# Side-chain substitutions in a nanobody designed against a DUF465 protein

The starting design is a 115-residue nanobody (VHH) modelled against a helical face of a DUF465 domain-containing protein from Pseudomonadota.

Target sequence: MRMNVDTDHPAANEPMPAQMRLSILKDRHRALDRELIDLQLQPLADQLHIRRLKREKLRLRDAIEFLKDEIVPDIDA

Starting nanobody: QVQLQESGGGLVQAGGSLRLSCAASGSRLEGHSMTWYRQAPGKQREWVATMKVIDGPIYASSVEGRFTLSRDNAKNTVYLQMNSLKPEDTAVYYCNLLGTRTQYWGQGTQVTVSS

Computed backbone of the complex, before any changes:
Amino acid sequence: MRMNVDTDHPAANEPMPAQMRLSILKDRHRALDRELIDLQLQPLADQLHIRRLKREKLRLRDAIEFLKDEIVPDIDA
Amino acid sequence: QVQLQESGGGLVQAGGSLRLSCAASGSRLEGHSMTWYRQAPGKQREWVATMKVIDGPIYASSVEGRFTLSRDNAKNTVYLQMNSLKPEDTAVYYCNLLGTRTQYWGQGTQVTVSS
């Protein structure tokens, strides 16, 4: 189990810029969307797998929206 | 459980090349982004490059043109080809898999570029 490194190690607090993280999350969301479309065209697709991917897609959408709120400078600027 | 293992680090003279590997287990790479970070002693961890899923790779400005990402899906491994190395590239290099709720980190591999 990894402890919260932000409180134990200040140097660990300089990860990827938020704009780049957002780009990566959006790219992954598009990738999952394409995979779900392809799976739903298959006659005998595994429905548990589809349900898991749909949950991951929702989690990505939530993460994207959360990150957008953190980097919305128009309101603060 | 997702595990990441970096390898390929070492000592190289300025102007030389190294290829780093990040092998993943517990998850397939094809559907995920893989990112390289580096950390020099006494400095904050710095983003280096990201292999995206659909779009092409992206690079920090300090390494663009010198570093190249590639992926081998059969080996579930991402590579970072580092050319024209400079002493400022000296660092521990970490690979990272960006999960939905958390990030997974490898243990790191040391790269040392002598002047």

All structures and outcomes here reflect how a prediction model sees the interface, and none is a laboratory measurement. Numbering runs sequentially along each chain, without an antibody numbering scheme.

The nanobody's second binding loop, CDR2, lies along a target helix. Binder T50 and K52 rest on target I24, and K52 also hydrogen-bonds to target S23. Binder V53, I54 and D55 make backbone hydrogen bonds to target D27, while D55 forms a salt bridge with target R30. Framework residues Y37, Q44 and W47 meet the target between A11 and M20. In CDR3, L98 makes a backbone hydrogen bond to target R28, and T100 and R101 lean on target R59.

Each variant is built on, and compared with, the current lead, initially the starting design.

## 1. K52L/D55T

The CDR2 pair K52L/D55T lowers predicted affinity. Leucine cannot reproduce the lysine's hydrogen bond to target S23, and threonine lacks the charge to pair with target R30. Either loss could matter, but the variant is not placed reliably enough to show its contacts.

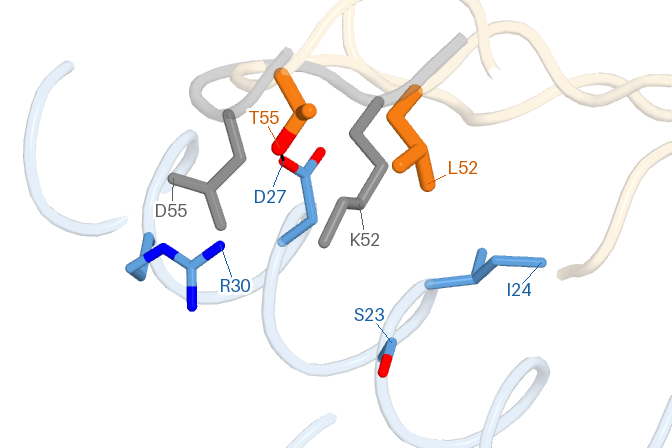
K52L/D55T near target S23, I24, D27 and R30, with old side chains gray, new ones orange and target residues blue. Here and below, any dashes link polar atoms that lie close in one sampled model; some don't hold up in repeat predictions, and the text doesn't count them.

## 2. D55R

D55R is predicted to weaken binding greatly. The original aspartate sits close to the like-charged target D27, so a positive residue might seem attractive. Arginine, however, would turn the salt bridge with target R30 into a repulsion. This is a plausible cause, although no dependable bound arrangement emerges.

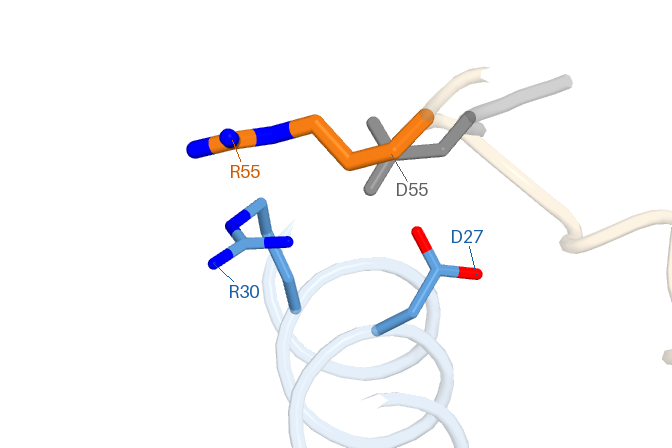
D55R beside target D27 and R30.

## 3. T50Y/K52R

Combining T50Y/K52R brings a large predicted loss. Both original CDR2 residues lie against target I24, and both replacements are larger. Crowding against the helix is a reasonable inference, but the variant's position is uncertain and the two effects cannot be separated.

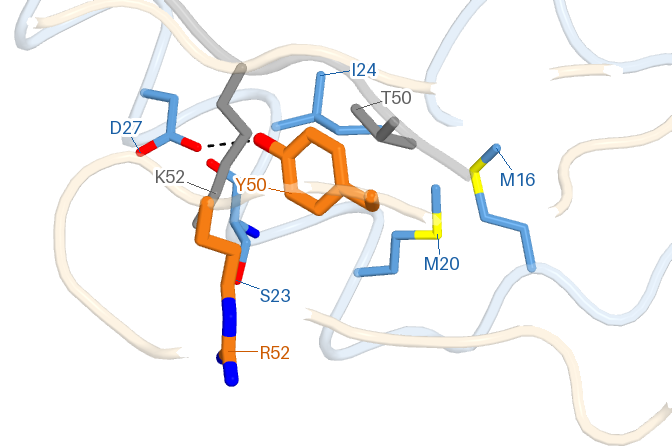
T50Y/K52R with target M16, M20, S23, I24 and D27.

## 4. T100V

With T100V in CDR3, predicted affinity is essentially unchanged. Threonine touches target R59, whereas valine, with a methyl in place of the hydroxyl, also meets target E56 and L60. The wider contact yields no evident benefit, and the substitution is not kept.

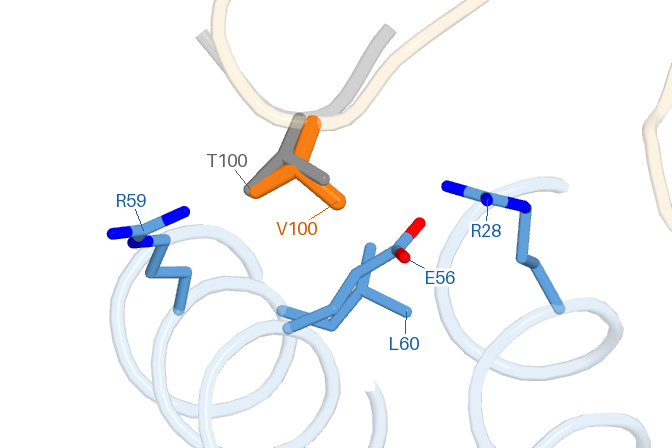
T100V with target R28, E56, R59 and L60.

## 5. K52L

On its own, K52L gives weaker predicted binding. Leucine preserves the lysine's packing against target I24 and D27 but loses the hydrogen bond to target S23. A new contact between binder I54 and target D27 does not compensate. Lysine probably suits this site because it offers both a hydrocarbon stem and a polar tip.

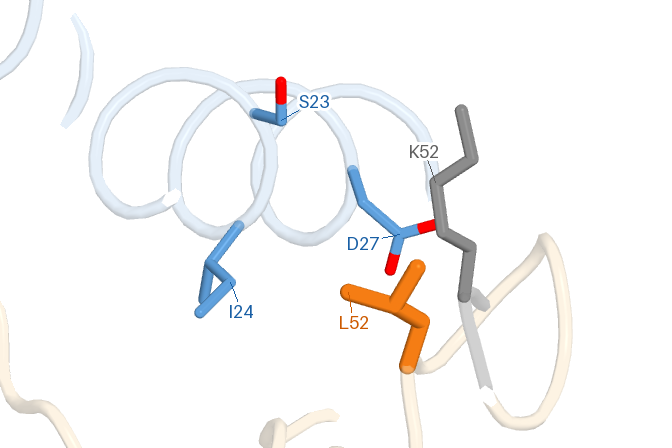
K52L beside target S23, I24 and D27.

## 6. S33I/I54L

S33I/I54L leaves predicted binding about where it was. In CDR1, S33 only grazes target I24 and R28, while isoleucine settles against I24. In CDR2, L54 retains the backbone bond to target D27 and the packing on target R30, A31 and R34, as expected of a conservative exchange. Binder T100 loses touch with target R59. Neither substitution is carried forward.

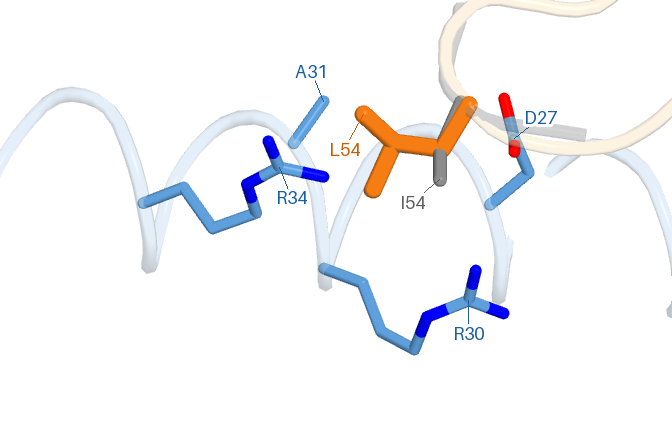
I54L with target D27, R30, A31 and R34.

## 7. S33D/T100D

The calculation strongly disfavors S33D/T100D. Target R28 lies near binder position 33 and target R59 near position 100, so acidic residues might appear complementary. Yet target I24 and E56 are also nearby, and the cost of burying a charge or approaching another acid may dominate. Without a trustworthy structure, the cause remains open.

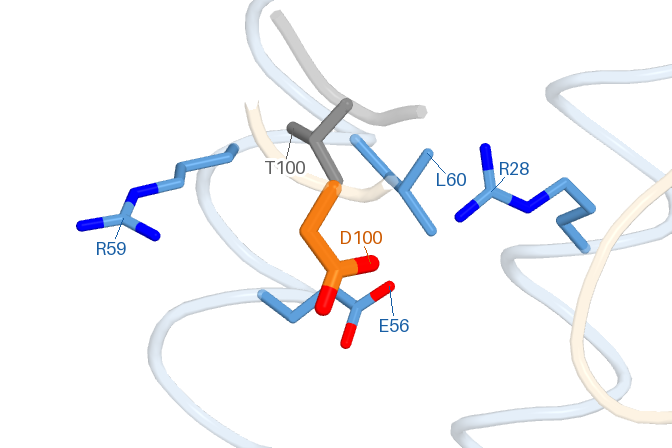
T100D, with the variant overlaid on the earlier design's pose, near target R28, E56, R59 and L60.

## 8. V53P/D55N

Predicted affinity is much lower for V53P/D55N. Both original residues make backbone hydrogen bonds to target D27. Proline has no amide hydrogen to donate and constrains the loop, while asparagine removes the charge facing target R30. Both could contribute, though the model cannot place this variant with confidence.

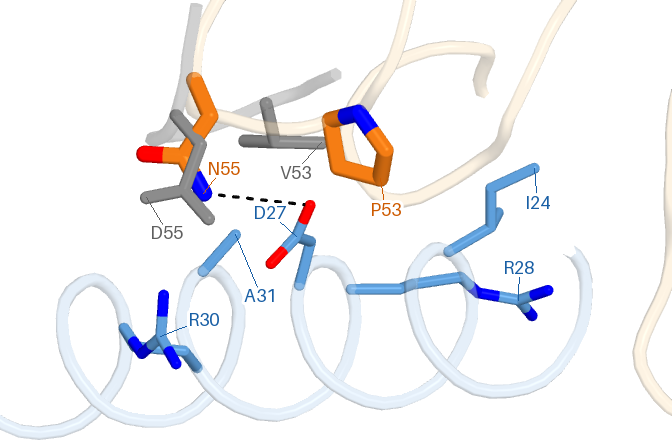
V53P/D55N with target I24, D27, R28, R30 and A31.

## 9. R101S

R101S produces neither a predicted gain nor a loss. The CDR3 arginine lies against target R59 despite their like charges, whereas serine scarcely reaches target E56 or R59. The nanobody shifts, and its T100 also parts from R59. Relief of repulsion may offset the lost packing, and the current lead is unchanged.

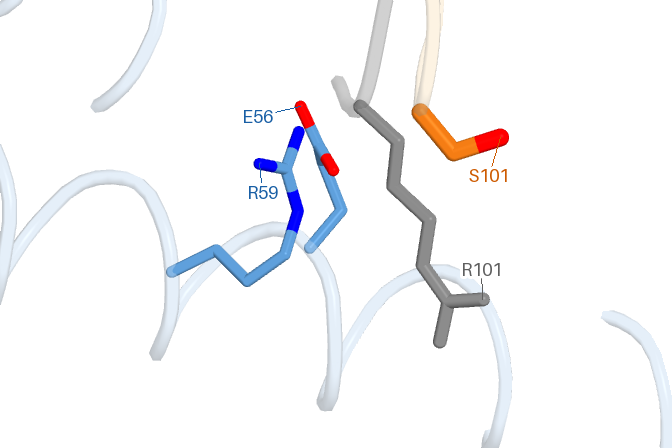
R101S near target E56 and R59, with the old binder overlaid on the new pose.

## 10. D55V/L98F

D55V/L98F is predicted to weaken binding. In a shifted pose, F98 in CDR3 keeps the backbone bond to target R28 and adds packing against target P10 and R21. Binder V55 keeps its backbone bond to target D27 but cannot pair with target R30. The missing salt bridge is a likely cause, although the phenylalanine's own effect is unknown.

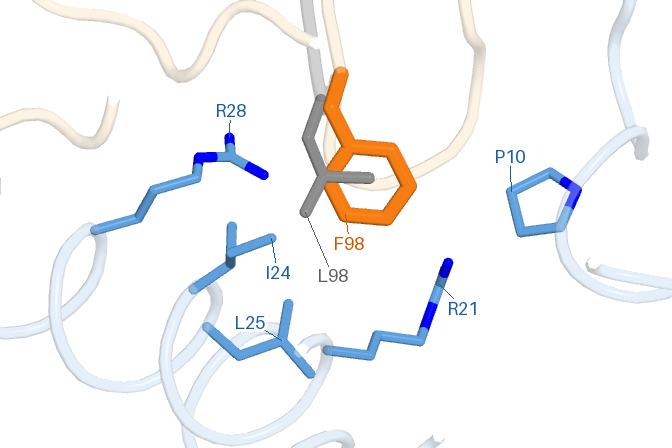
L98F with target P10, R21, I24, L25 and R28.

## 11. D55N

D55N alone results in a predicted loss. Asparagine nearly matches aspartate in shape but is neutral, so it would remove both the repulsion from target D27 and the salt bridge to target R30. The outcome suggests that the attraction matters more, with the caveat that the new geometry is unresolved.

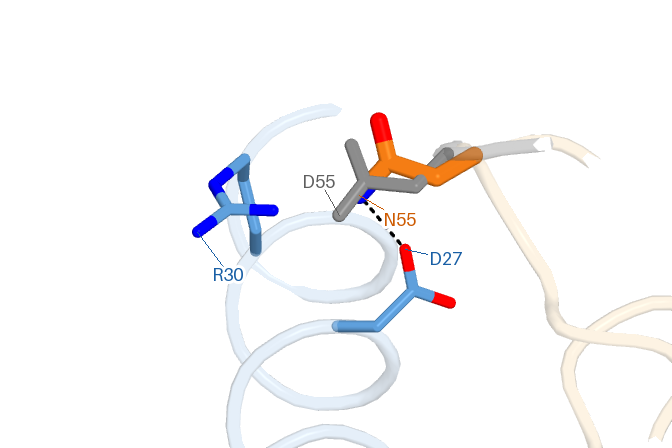
D55N beside target D27 and R30.

## 12. T50R

Predicted binding is far weaker with T50R. The compact threonine rests on target I24, in a largely nonpolar neighborhood that probably accommodates a long, charged side chain poorly. No reliable pose confirms this, but the T50Y/K52R result is also consistent with limited room here.

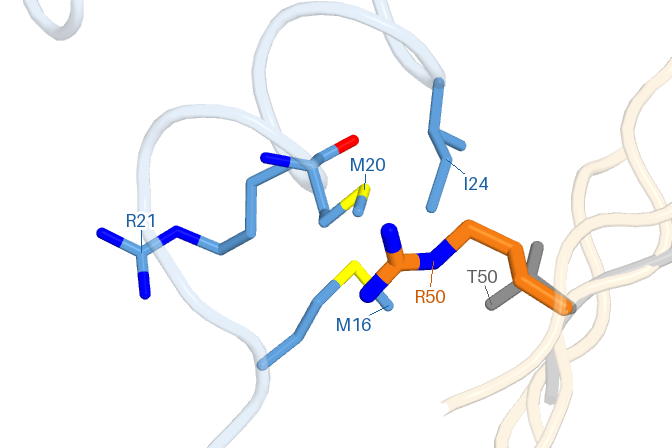
T50R, with the variant overlaid on the earlier design's pose, near target M16, M20, R21 and I24.

## 13. I54Y/T100F

The aromatic pair I54Y/T100F makes no appreciable difference to predicted affinity. Binder F100 spreads over target E56, R59 and L60, while Y54 keeps its backbone bond to target D27 but no longer reaches target R34. As the nanobody moves, it gains contacts with target E14, R21 and R28, but its W47 leaves target M16 and its K52 leaves target I24. These changes may cancel, and the pair is not retained.

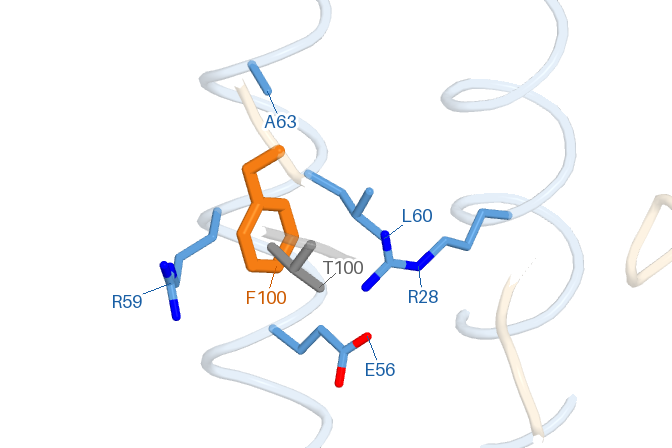
T100F with target R28, E56, R59, L60 and A63.

## 14. S33G/D55I

S33G/D55I is disfavored by the calculation. Binder position 33 remains at the fringe of target I24 and R28. Binder I55 preserves the backbone bond to target D27 but gives up the salt bridge to target R30. That loss echoes the other replacements of D55, although glycine and a shift in pose, which trades contacts elsewhere, may also contribute.

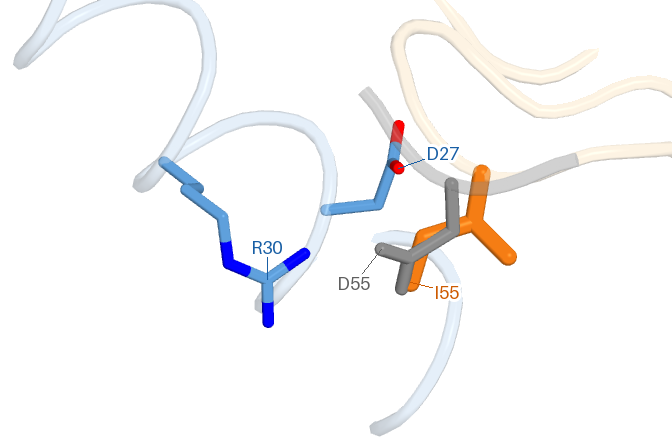
D55I beside target D27 and R30.

## 15. V53I

With V53I, predicted affinity is higher. Isoleucine retains the valine's backbone bond to target D27 and its contact with target A31, and now also lies against target R28. The extra carbon probably fills space along the helix without disturbing CDR2. Elsewhere, binder W105 meets target M3 and binder R101 draws away from target R59. This variant becomes the current lead.

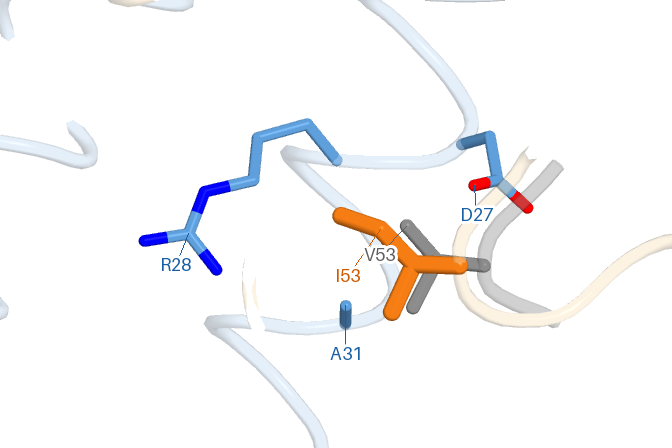
V53I with target D27, R28 and A31.

## 16. T100M/R101L

Adding T100M/R101L is predicted to strengthen binding. In the current lead, T100 touches target E56 and R101 merely brushes target R59. After the substitutions the pose shifts: M100 makes a backbone hydrogen bond to target R28 and nestles against target A31, L32 and L53, while L101 meets target R52, L53 and E56. Binder L98 gains packing on target R28, and binder W105 leaves target M3.

CDR3 appears to cover a nonpolar patch between two helical segments. Since valine and phenylalanine at position 100 appeared in variants with no predicted gain, hydrophobicity there seems insufficient by itself. Methionine's flexibility, the adjacent leucine or the presence of I53 may matter. Both substitutions join V53I in the current lead.

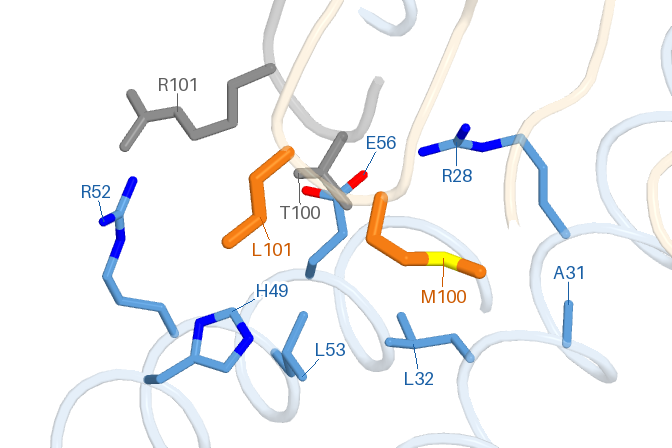
T100M/R101L near target R28, A31, L32, R52, L53 and E56, with the old binder overlaid on the new pose.

## 17. I58N

I58N, in CDR2, lowers predicted affinity. Isoleucine lies across target M20 and I24, whereas asparagine reaches only M20. The nanobody shifts and its Y37 picks up target P15, but a polar amide is presumably a poorer cover for the hydrophobic M20 and I24 surface. The current lead keeps I58.

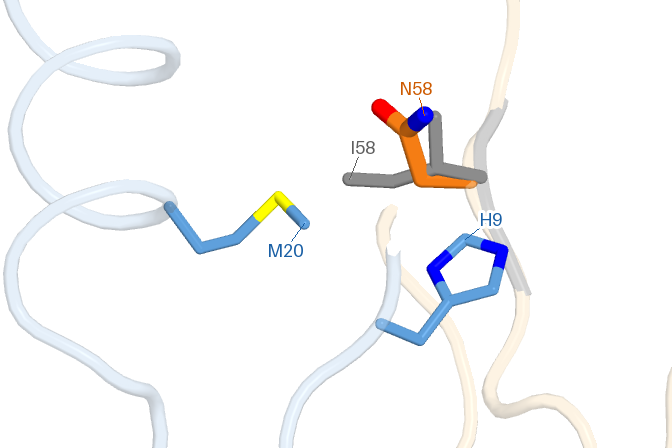
I58N near target H9 and M20, with the old binder overlaid on the new pose.

## The final design and what the target favors

The best design overall carries V53I/T100M/R101L. Its predicted binding is far stronger than that of the starting design, and its interface is modelled with moderate confidence.

Final nanobody: QVQLQESGGGLVQAGGSLRLSCAASGSRLEGHSMTWYRQAPGKQREWVATMKIIDGPIYASSVEGRFTLSRDNAKNTVYLQMNSLKPEDTAVYYCNLLGMLTQYWGQGTQVTVSS

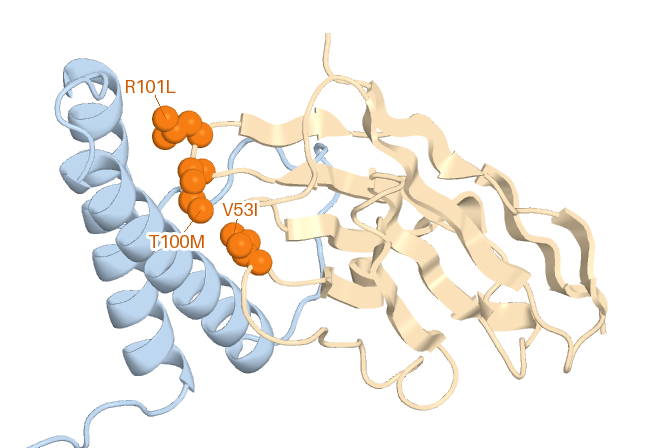
The whole final complex, with the target pale blue, the binder pale orange and the side chains that differ from the start as orange spheres.

The predictions favor a binder whose CDR2 backbone, at positions 53 to 55, hydrogen-bonds to target D27, flanked by a lysine at 52 that reaches target S23 and an aspartate at 55 that pairs with target R30. Around this polar center they favor close packing: a compact threonine at 50 on target I24, isoleucine at 58 on target M20 and I24, and isoleucine at 53 on target R28 and A31. Framework W47, never varied, covers target M16, P17 and M20. In CDR3, methionine at 100 and leucine at 101 are favored as a pair, around target L32 and L53. Position 54 appears to tolerate other bulky side chains, though these were tried only alongside a second substitution.

The calculations argue against removing or reversing the charge at 55, losing the polar tip at 52, placing a long, charged residue at 50, or putting a polar amide at 58. Proline at 53, tyrosine at 50 and aspartates at 33 and 100 are also suspect, on the weaker evidence of paired substitutions. Added packing near target R59 and L60 brings no predicted advantage in the variants that make it.